# A helical minibinder on the strands of ribosomal protein bL21

The surface that the binder covers on bL21, a protein of the bacterial large ribosomal subunit, is a group of β-strands bordered by loops. The strands offer a mixture of hydrophobic and polar side chains, and the loops carry charges of both signs. The binder, 86 residues long, meets this surface mainly through its first and fifth helices. All structures and binding effects described here are inferred by computation, and none has been observed experimentally.

Target sequence: MYAVVETGGAQFTVEEGSLIRIQKIDGASGDKVTLDKVLLISDGDKAEVGRPYIERASVEAELVAQDKADKVMTFRYKRRTKSRRTIGHRQAYTELKITRINAPR

Starting binder: QSKRERRYYMQILVYLLRNEEKKAYKLFKKLEIEEKGASEKEAERNFKKLKKATRKAKNNYSSSEKEFEELGIGKIAKIIFEAYRQ

Computed backbone of the complex, before any changes:
Amino acid sequence: MYAVVETGGAQFTVEEGSLIRIQKIDGASGDKVTLDKVLLISDGDKAEVGRPYIERASVEAELVAQDKADKVMTFRYKRRTKSRRTIGHRQAYTELKITRINAPR
Amino acid sequence: QSKRERRYYMQILVYLLRNEEKKAYKLFKKLEIEEKGASEKEAERNFKKLKKATRKAKNNYSSSEKEFEELGIGKIAKIIFEAYRQ
């Protein structure tokens, strides 16, 4: 069984045990998180598609980590300026482990 | 490979069904270049074909069945478009 969920303006295809990095949300490691914006659920034979979201569907997850990713160089670097300025924008993210997919019914 | 590819296509099709074409293309281009070794021009051409197939499939999946089967996603695409149809 797999689902497509939307969080932080991005979509993630998940199944139980999936690890995903989402836009940072408040919480600590071990916290339970529910993703309620479910766009699609399928078991491989049947699917439900949201319009835009499937009512009474949810995906449960455990918060694994809060961290910042290293972000690659900006567009200015490609202009061959060879700027030594650090592009130190590190995108904060929350890592979740998907524990359960709740289909409606 | 095929599991990762299937995940990409599910996200791409959901974006196209929501008319989020730029986000769909971003994922599709990544898939074509990284997993299939396509050039950027090949990826763009293939995306135009996928968009046309998706538009037709919204009305009648059978009209695009071959195209989705050639991509290896015929079963998934059929399930999604049949559910989308209402």

At the outset, helix 1 runs across the target's Glu15, Thr13, Gln11 and Leu39. Helix 5 covers the target's Leu40 and the stretch from Gly44 to Arg51. Each round makes one edit to the best design so far and is judged against that design.

## The footprints of helices 1 and 5

For leucine in place of Ala83, in binder helix 5, the model expects binding to fall. The alanine rests against the target's Ala47, whereas the leucine variant cannot be placed on the target with confidence. A plausible inference is that the helix lies too close to the strand here to admit a larger, branched side chain. Ala83 stays.

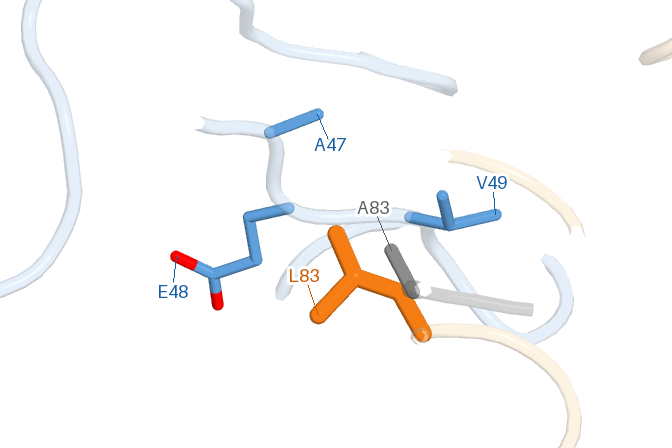
Leucine in place of Ala83 near target Ala47, Glu48 and Val49, with the old side chain gray, the new one orange and the target's residues blue. The close-ups each come from a single predicted structure, whose polar contacts are dashed; only those that persist from model to model count as bonds in the text.

Between the best design so far and a variant with threonine in place of Val14, in helix 1, neither is predicted to be the better binder. The valine packs against the target's Leu39 and Leu40, while threonine, similar in shape but more polar, keeps only Leu39. Elsewhere, the binder's Arg7 gains a hydrogen bond to the backbone of target Thr13, and its Lys75 loses a salt bridge to target Asp45. These shifts may offset one another, and the edit is not carried forward.

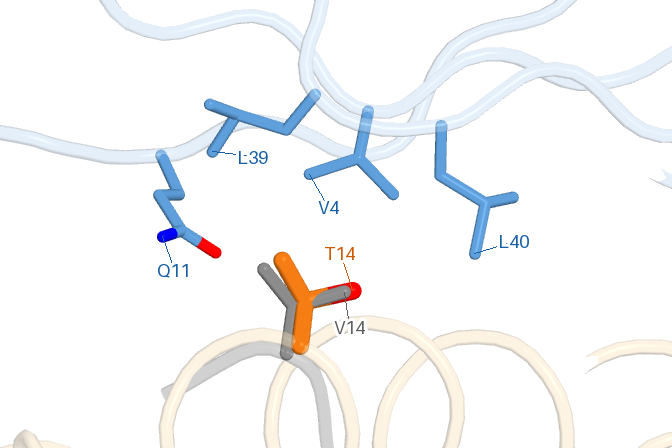
Threonine in place of Val14, with target Val4, Gln11, Leu39 and Leu40.

The variant with leucine in place of Met10, also in helix 1, looks like an improvement in the model. Methionine contacts the target's Tyr2 and Thr13, and leucine adds Val4 and Leu40 to these. Its branched end appears to suit this largely hydrophobic patch better than methionine's flexible chain, even though the binder's Gln11 loses its contacts with target Gln11 and Thr13. Leu10 is retained.

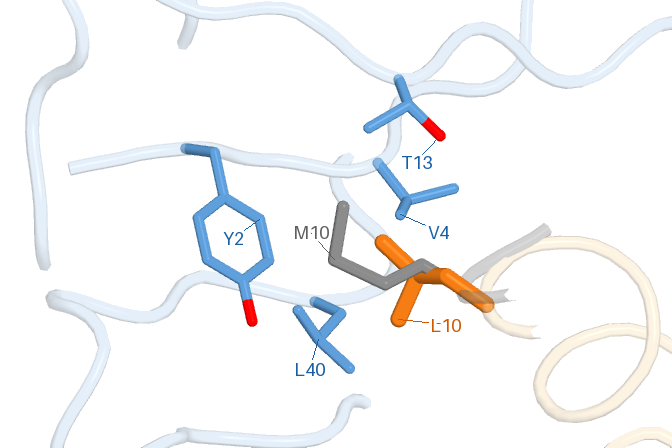
Leucine in place of Met10, with target Tyr2, Val4, Thr13 and Leu40.

Next comes histidine in place of Arg7, a turn earlier on the helix, and predicted binding holds. In the best design so far, the arginine only grazes the target's Thr13, whereas the histidine ring packs against it. The binder's Gln11 and Val14 also gain packing, on target Gln11 and Leu40 respectively. The added contacts bring no clear advantage, so Arg7 stays.

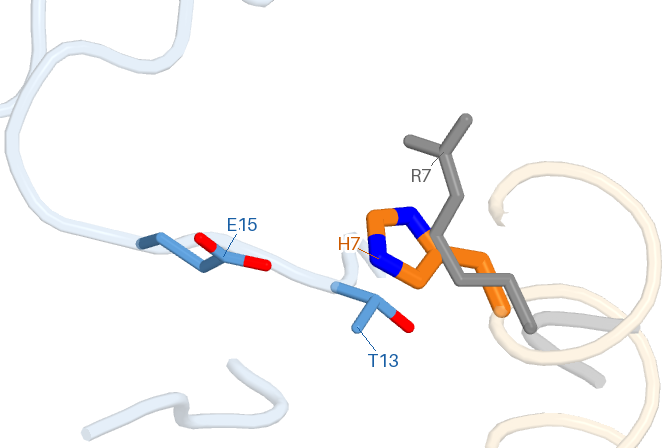
Histidine in place of Arg7, with target Thr13 and Glu15.

With glycine in place of Ala83, back in helix 5, binding is expected to rise. Alanine's packing on the target's Ala47 gives way to marginal contact with Ala47 and Val49, but the neighboring binder residue, Tyr84, now packs on target Val49 and Arg51. The binder's Glu20 also no longer sits close to the like charge of target Glu6. Taken with the leucine result, this suggests that a minimal residue at position 83 lets the tyrosine settle onto the target. Gly83 is carried forward.

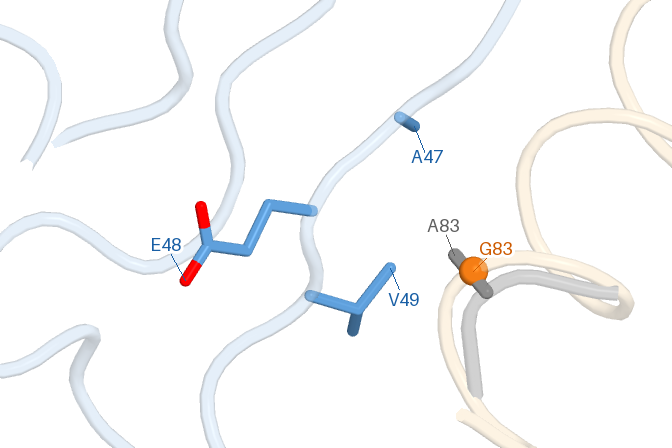
Glycine in place of Ala83, with target Ala47, Glu48 and Val49.

## The helix ends near target Leu39, Val49 and Arg51

Of the best design so far and a variant with threonine in place of Arg18, near the end of helix 1, the better predicted binder is the variant. Arginine forms a salt bridge with the target's Glu6 and packs on Leu39. Threonine gives up the salt bridge, keeps Leu39 and hydrogen-bonds to target Gln11. The binder's Gln11 trades a backbone hydrogen bond with that same glutamine for a side-chain one, and its Val14 exchanges packing on target Gln11 for Leu40. A short polar side chain may serve better here than a long charged one whose salt bridge must compete with water. Thr18 is kept.

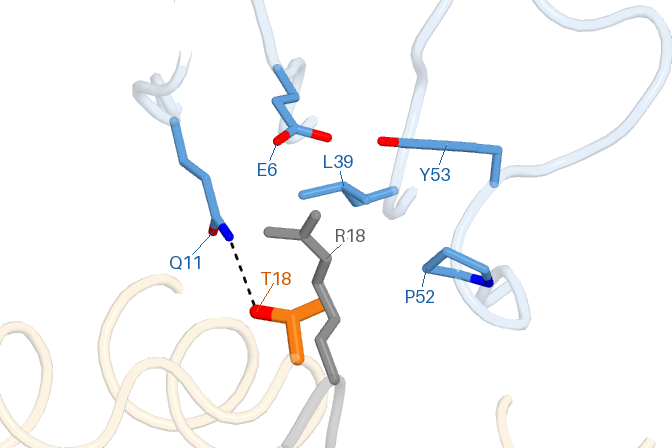
Threonine in place of Arg18, with target Glu6, Gln11, Leu39, Pro52 and Tyr53.

Phenylalanine in place of Leu17, the adjacent binder residue, looks like a step backward for predicted binding. The leucine scarcely reaches the target's Val49, and the aromatic ring packs against it. This added hydrophobic contact does not explain the decline, although the ring could be awkward to accommodate within the binder itself. Leu17 remains.

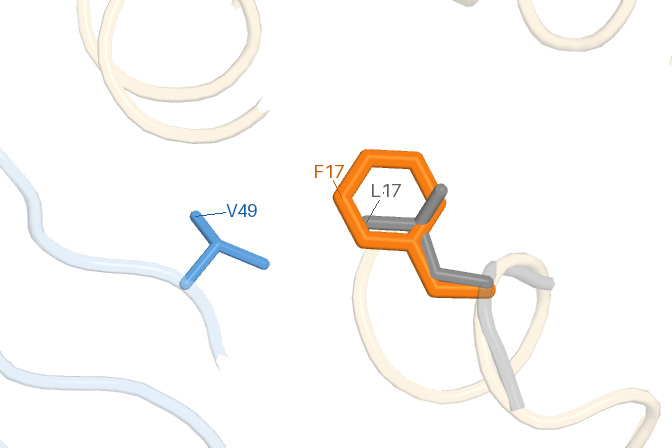
Phenylalanine in place of Leu17, with target Val49.

The next round puts aspartate in place of Arg85, at the end of helix 5, and predicted binding worsens sharply. The arginine makes only slight contact with the target's Arg51, and the variant yields no dependable model of the complex. Charge alone would seem to favor an acid beside Arg51, so the contacts leave the result unexplained. Arg85 is retained.

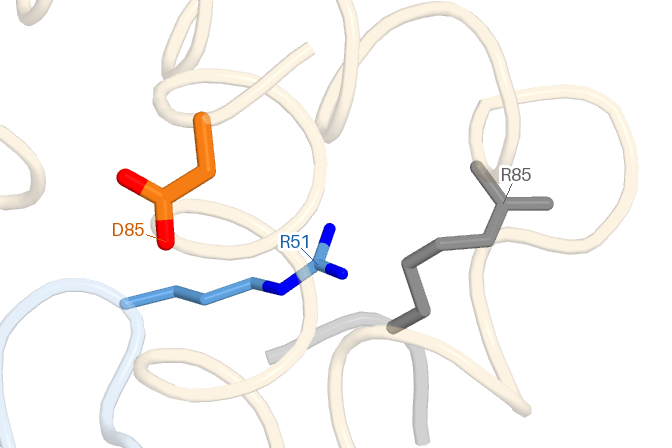
Aspartate in place of Arg85, laid onto the earlier design's pose beside target Arg51.

## Helix 1 along target Thr13 and Glu15

For phenylalanine in place of the binder's Gln11, the model expects binding to fall steeply. This glutamine hydrogen-bonds to the target's Gln11 and to both the side chain and backbone of Thr13. With phenylalanine, the binder's position becomes uncertain. The ring cannot supply those bonds and would cover polar groups that need partners, which probably accounts for the loss. The glutamine stays.

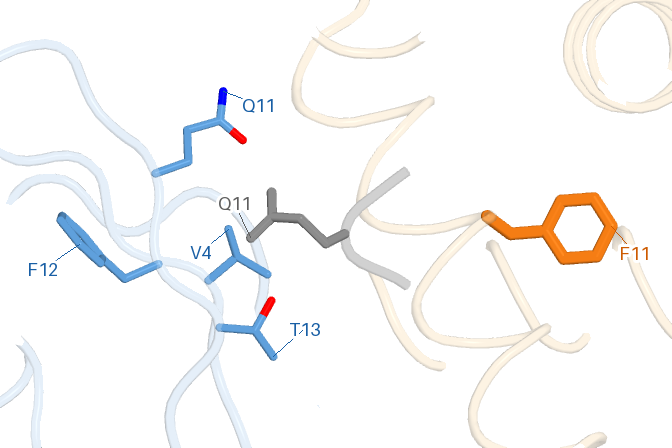
Phenylalanine in place of binder Gln11, laid onto the earlier design's pose with target Val4, Gln11, Phe12 and Thr13.

When a variant with glutamate in place of Arg7 is set against the best design so far, the existing design is the better predicted binder. By this stage the arginine packs on the target's Thr13 and forms a salt bridge with Glu15. Glutamate makes no lasting contact, perhaps because Glu15 repels it. Farther along the helix, Tyr15 gains a hydrogen bond to the backbone of target Gln11, but the binder's Gln11 loses its bond to that residue and Thr18 leaves target Leu39. The edit is dropped.

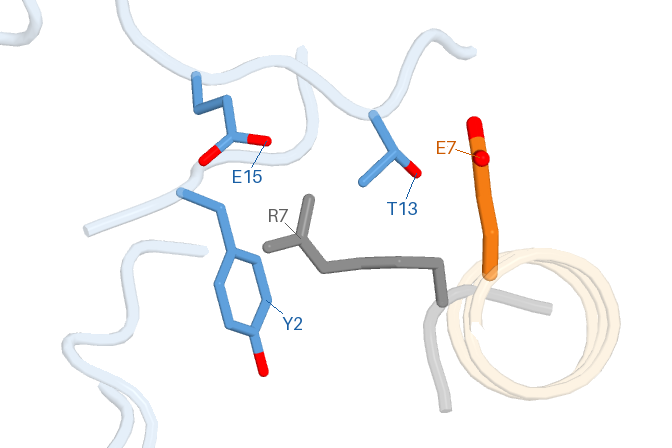
Glutamate in place of Arg7, with target Tyr2, Thr13 and Glu15.

In the model, arginine in place of Lys3, near the start of helix 1, looks like an even trade. The lysine is only just in contact with the target's Glu15, while arginine forms a salt bridge with it. An ion pair at the edge of an interface often gains little over the two charges solvated separately, which may be the case here. Lys3 stays.

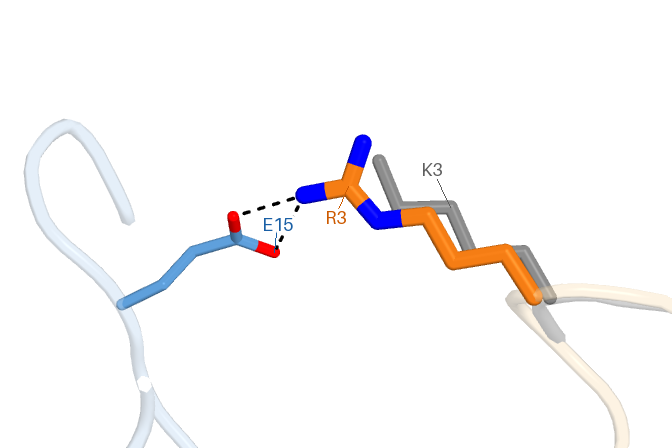
Arginine in place of Lys3, with target Glu15.

Methionine in place of Arg7 follows, and predicted binding improves. The salt bridge to the target's Glu15 disappears, but methionine keeps the packing on Thr13 and extends it to Tyr2. Histidine, which packed on Thr13 alone, gave no gain, so nonpolar contact reaching the tyrosine appears to be worth more than the charge pair. Met7 is carried forward.

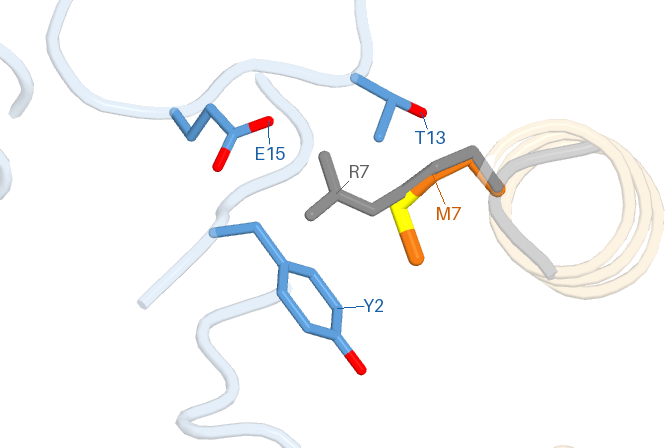
Methionine in place of Arg7, with target Tyr2, Thr13 and Glu15.

With phenylalanine in place of Met7, binding is expected to hold. The ring covers the target's Tyr2 and Thr13, as methionine does, and also lies against Glu15. Either hydrophobic side chain seems to satisfy this site, with little to gain from touching the charged glutamate. Met7 remains.

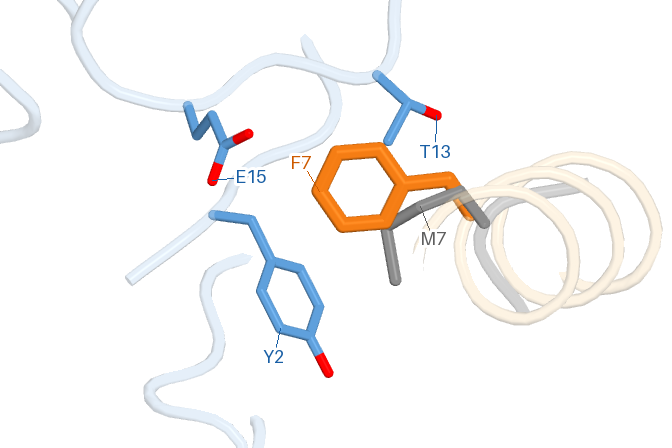
Phenylalanine in place of Met7, with target Tyr2, Thr13 and Glu15.

## The Leu39 patch and the Asp45 loop of the target

Threonine in place of Val14 is tried again, now alongside Met7, Leu10, Thr18 and Gly83, and this variant is predicted to bind better than the best design so far. Valine packs on the target's Val4, Leu39 and Leu40, and threonine keeps Val4 and Leu39. The binder's Arg6 gains packing on target Tyr2, while Leu10 leaves target Leu40 and Lys23 loses a hydrogen bond to the backbone of target Gly9. These contacts do not clearly explain the gain. Since the same edit was neutral earlier, its value seems to depend on the surrounding residues, perhaps through a small shift of the helix. Thr14 is adopted.

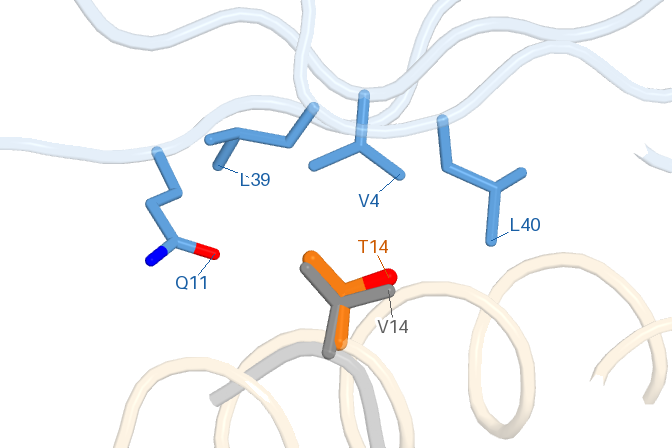
Threonine in place of Val14 in the updated design, with target Val4, Gln11, Leu39 and Leu40.

The variant with tryptophan in place of Thr14 looks, by prediction, like a large step backward. Threonine fits against the target's Val4 and Leu39, whereas tryptophan leaves the binder without a well-defined placement. Both valine and threonine are accommodated here, so the likely obstacle is the bulk of the indole ring. Thr14 stays.

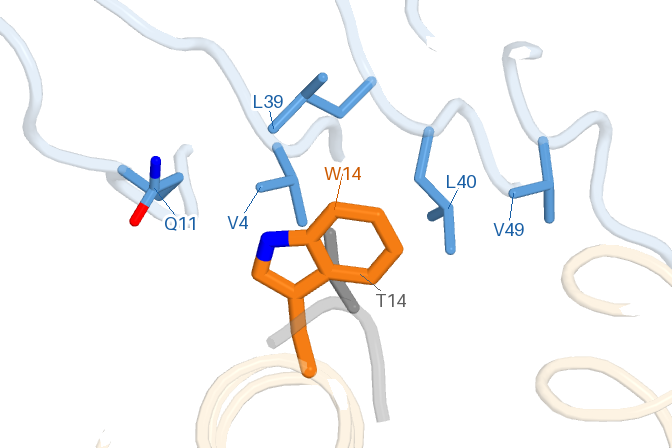
Tryptophan in place of Thr14, with target Val4, Gln11, Leu39, Leu40 and Val49.

The binder next receives proline in place of Tyr15, and predicted binding worsens greatly. The tyrosine packs on the target's Gln11, and no reliable arrangement of the complex emerges with proline. Besides removing the aromatic ring, proline lacks the backbone amide hydrogen that a helix relies on, so it probably distorts helix 1 within the binding face. Tyr15 is kept.

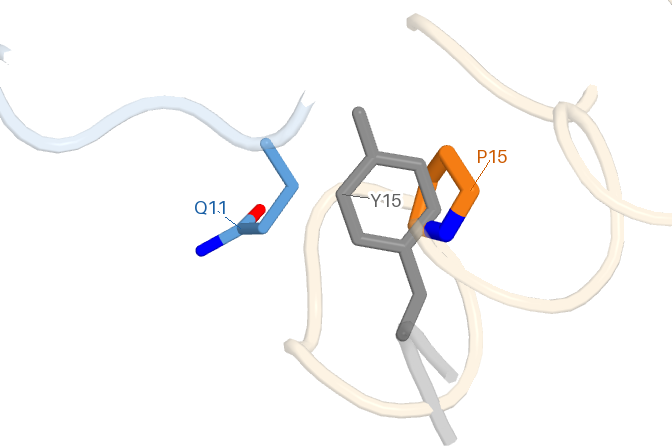
Proline in place of Tyr15, with target Gln11.

For threonine in place of Ile79, in helix 5, the model expects binding to stay about level. Isoleucine packs on the target's loop residues Asp45 and Lys46, while threonine shifts to Lys46 and Ala47. This charged border seems to accept either β-branched side chain, polar or not. Ile79 remains.

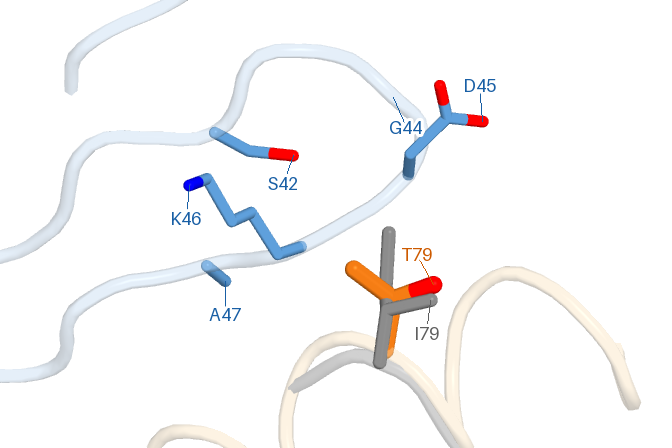
Threonine in place of Ile79, with target Ser42, Gly44, Asp45, Lys46 and Ala47.

## What the bL21 surface asks of a binder

The best design overall carries methionine in place of Arg7, leucine in place of Met10, threonine in place of both Val14 and Arg18, and glycine in place of Ala83. It is predicted to bind far better than the starting design, and its interface is modelled with confidence.

Final binder: QSKRERMYYLQILTYLLTNEEKKAYKLFKKLEIEEKGASEKEAERNFKKLKKATRKAKNNYSSSEKEFEELGIGKIAKIIFEGYRQ

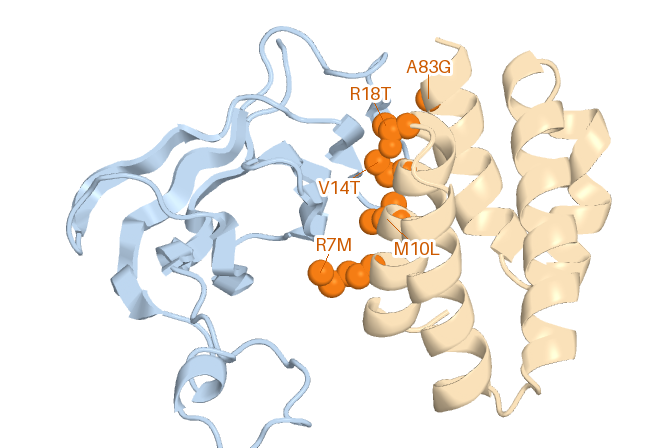
The whole final complex, with the target pale blue, the binder pale orange and the side chains that differ from the start as orange spheres.

Along helix 1, the predictions favor hydrophobic side chains over the target's Tyr2 and Thr13: methionine or phenylalanine at binder position 7 and leucine at position 10. They favor a hydrogen-bonding glutamine at position 11, facing target Gln11 and Thr13, with Tyr15 packed alongside. Position 14 suits a small β-branched residue against target Val4 and Leu39, threonine being preferred in the later design, and position 18 suits a short polar one that reaches target Gln11. On helix 5, Ile80 covers target Leu40, position 79 takes isoleucine or threonine, and glycine at 83 appears to let Tyr84 lie on target Val49 and Arg51.

The predictions disfavor bulky side chains at binder positions 14 and 83, phenylalanine at 11 or 17, proline at 15, and acidic residues at 7 or 85. They also give little reason to pursue salt bridges for their own sake, since the edit that formed one at position 3 was neutral and the edits that gave them up for methionine at 7 and threonine at 18 both improved modelled binding.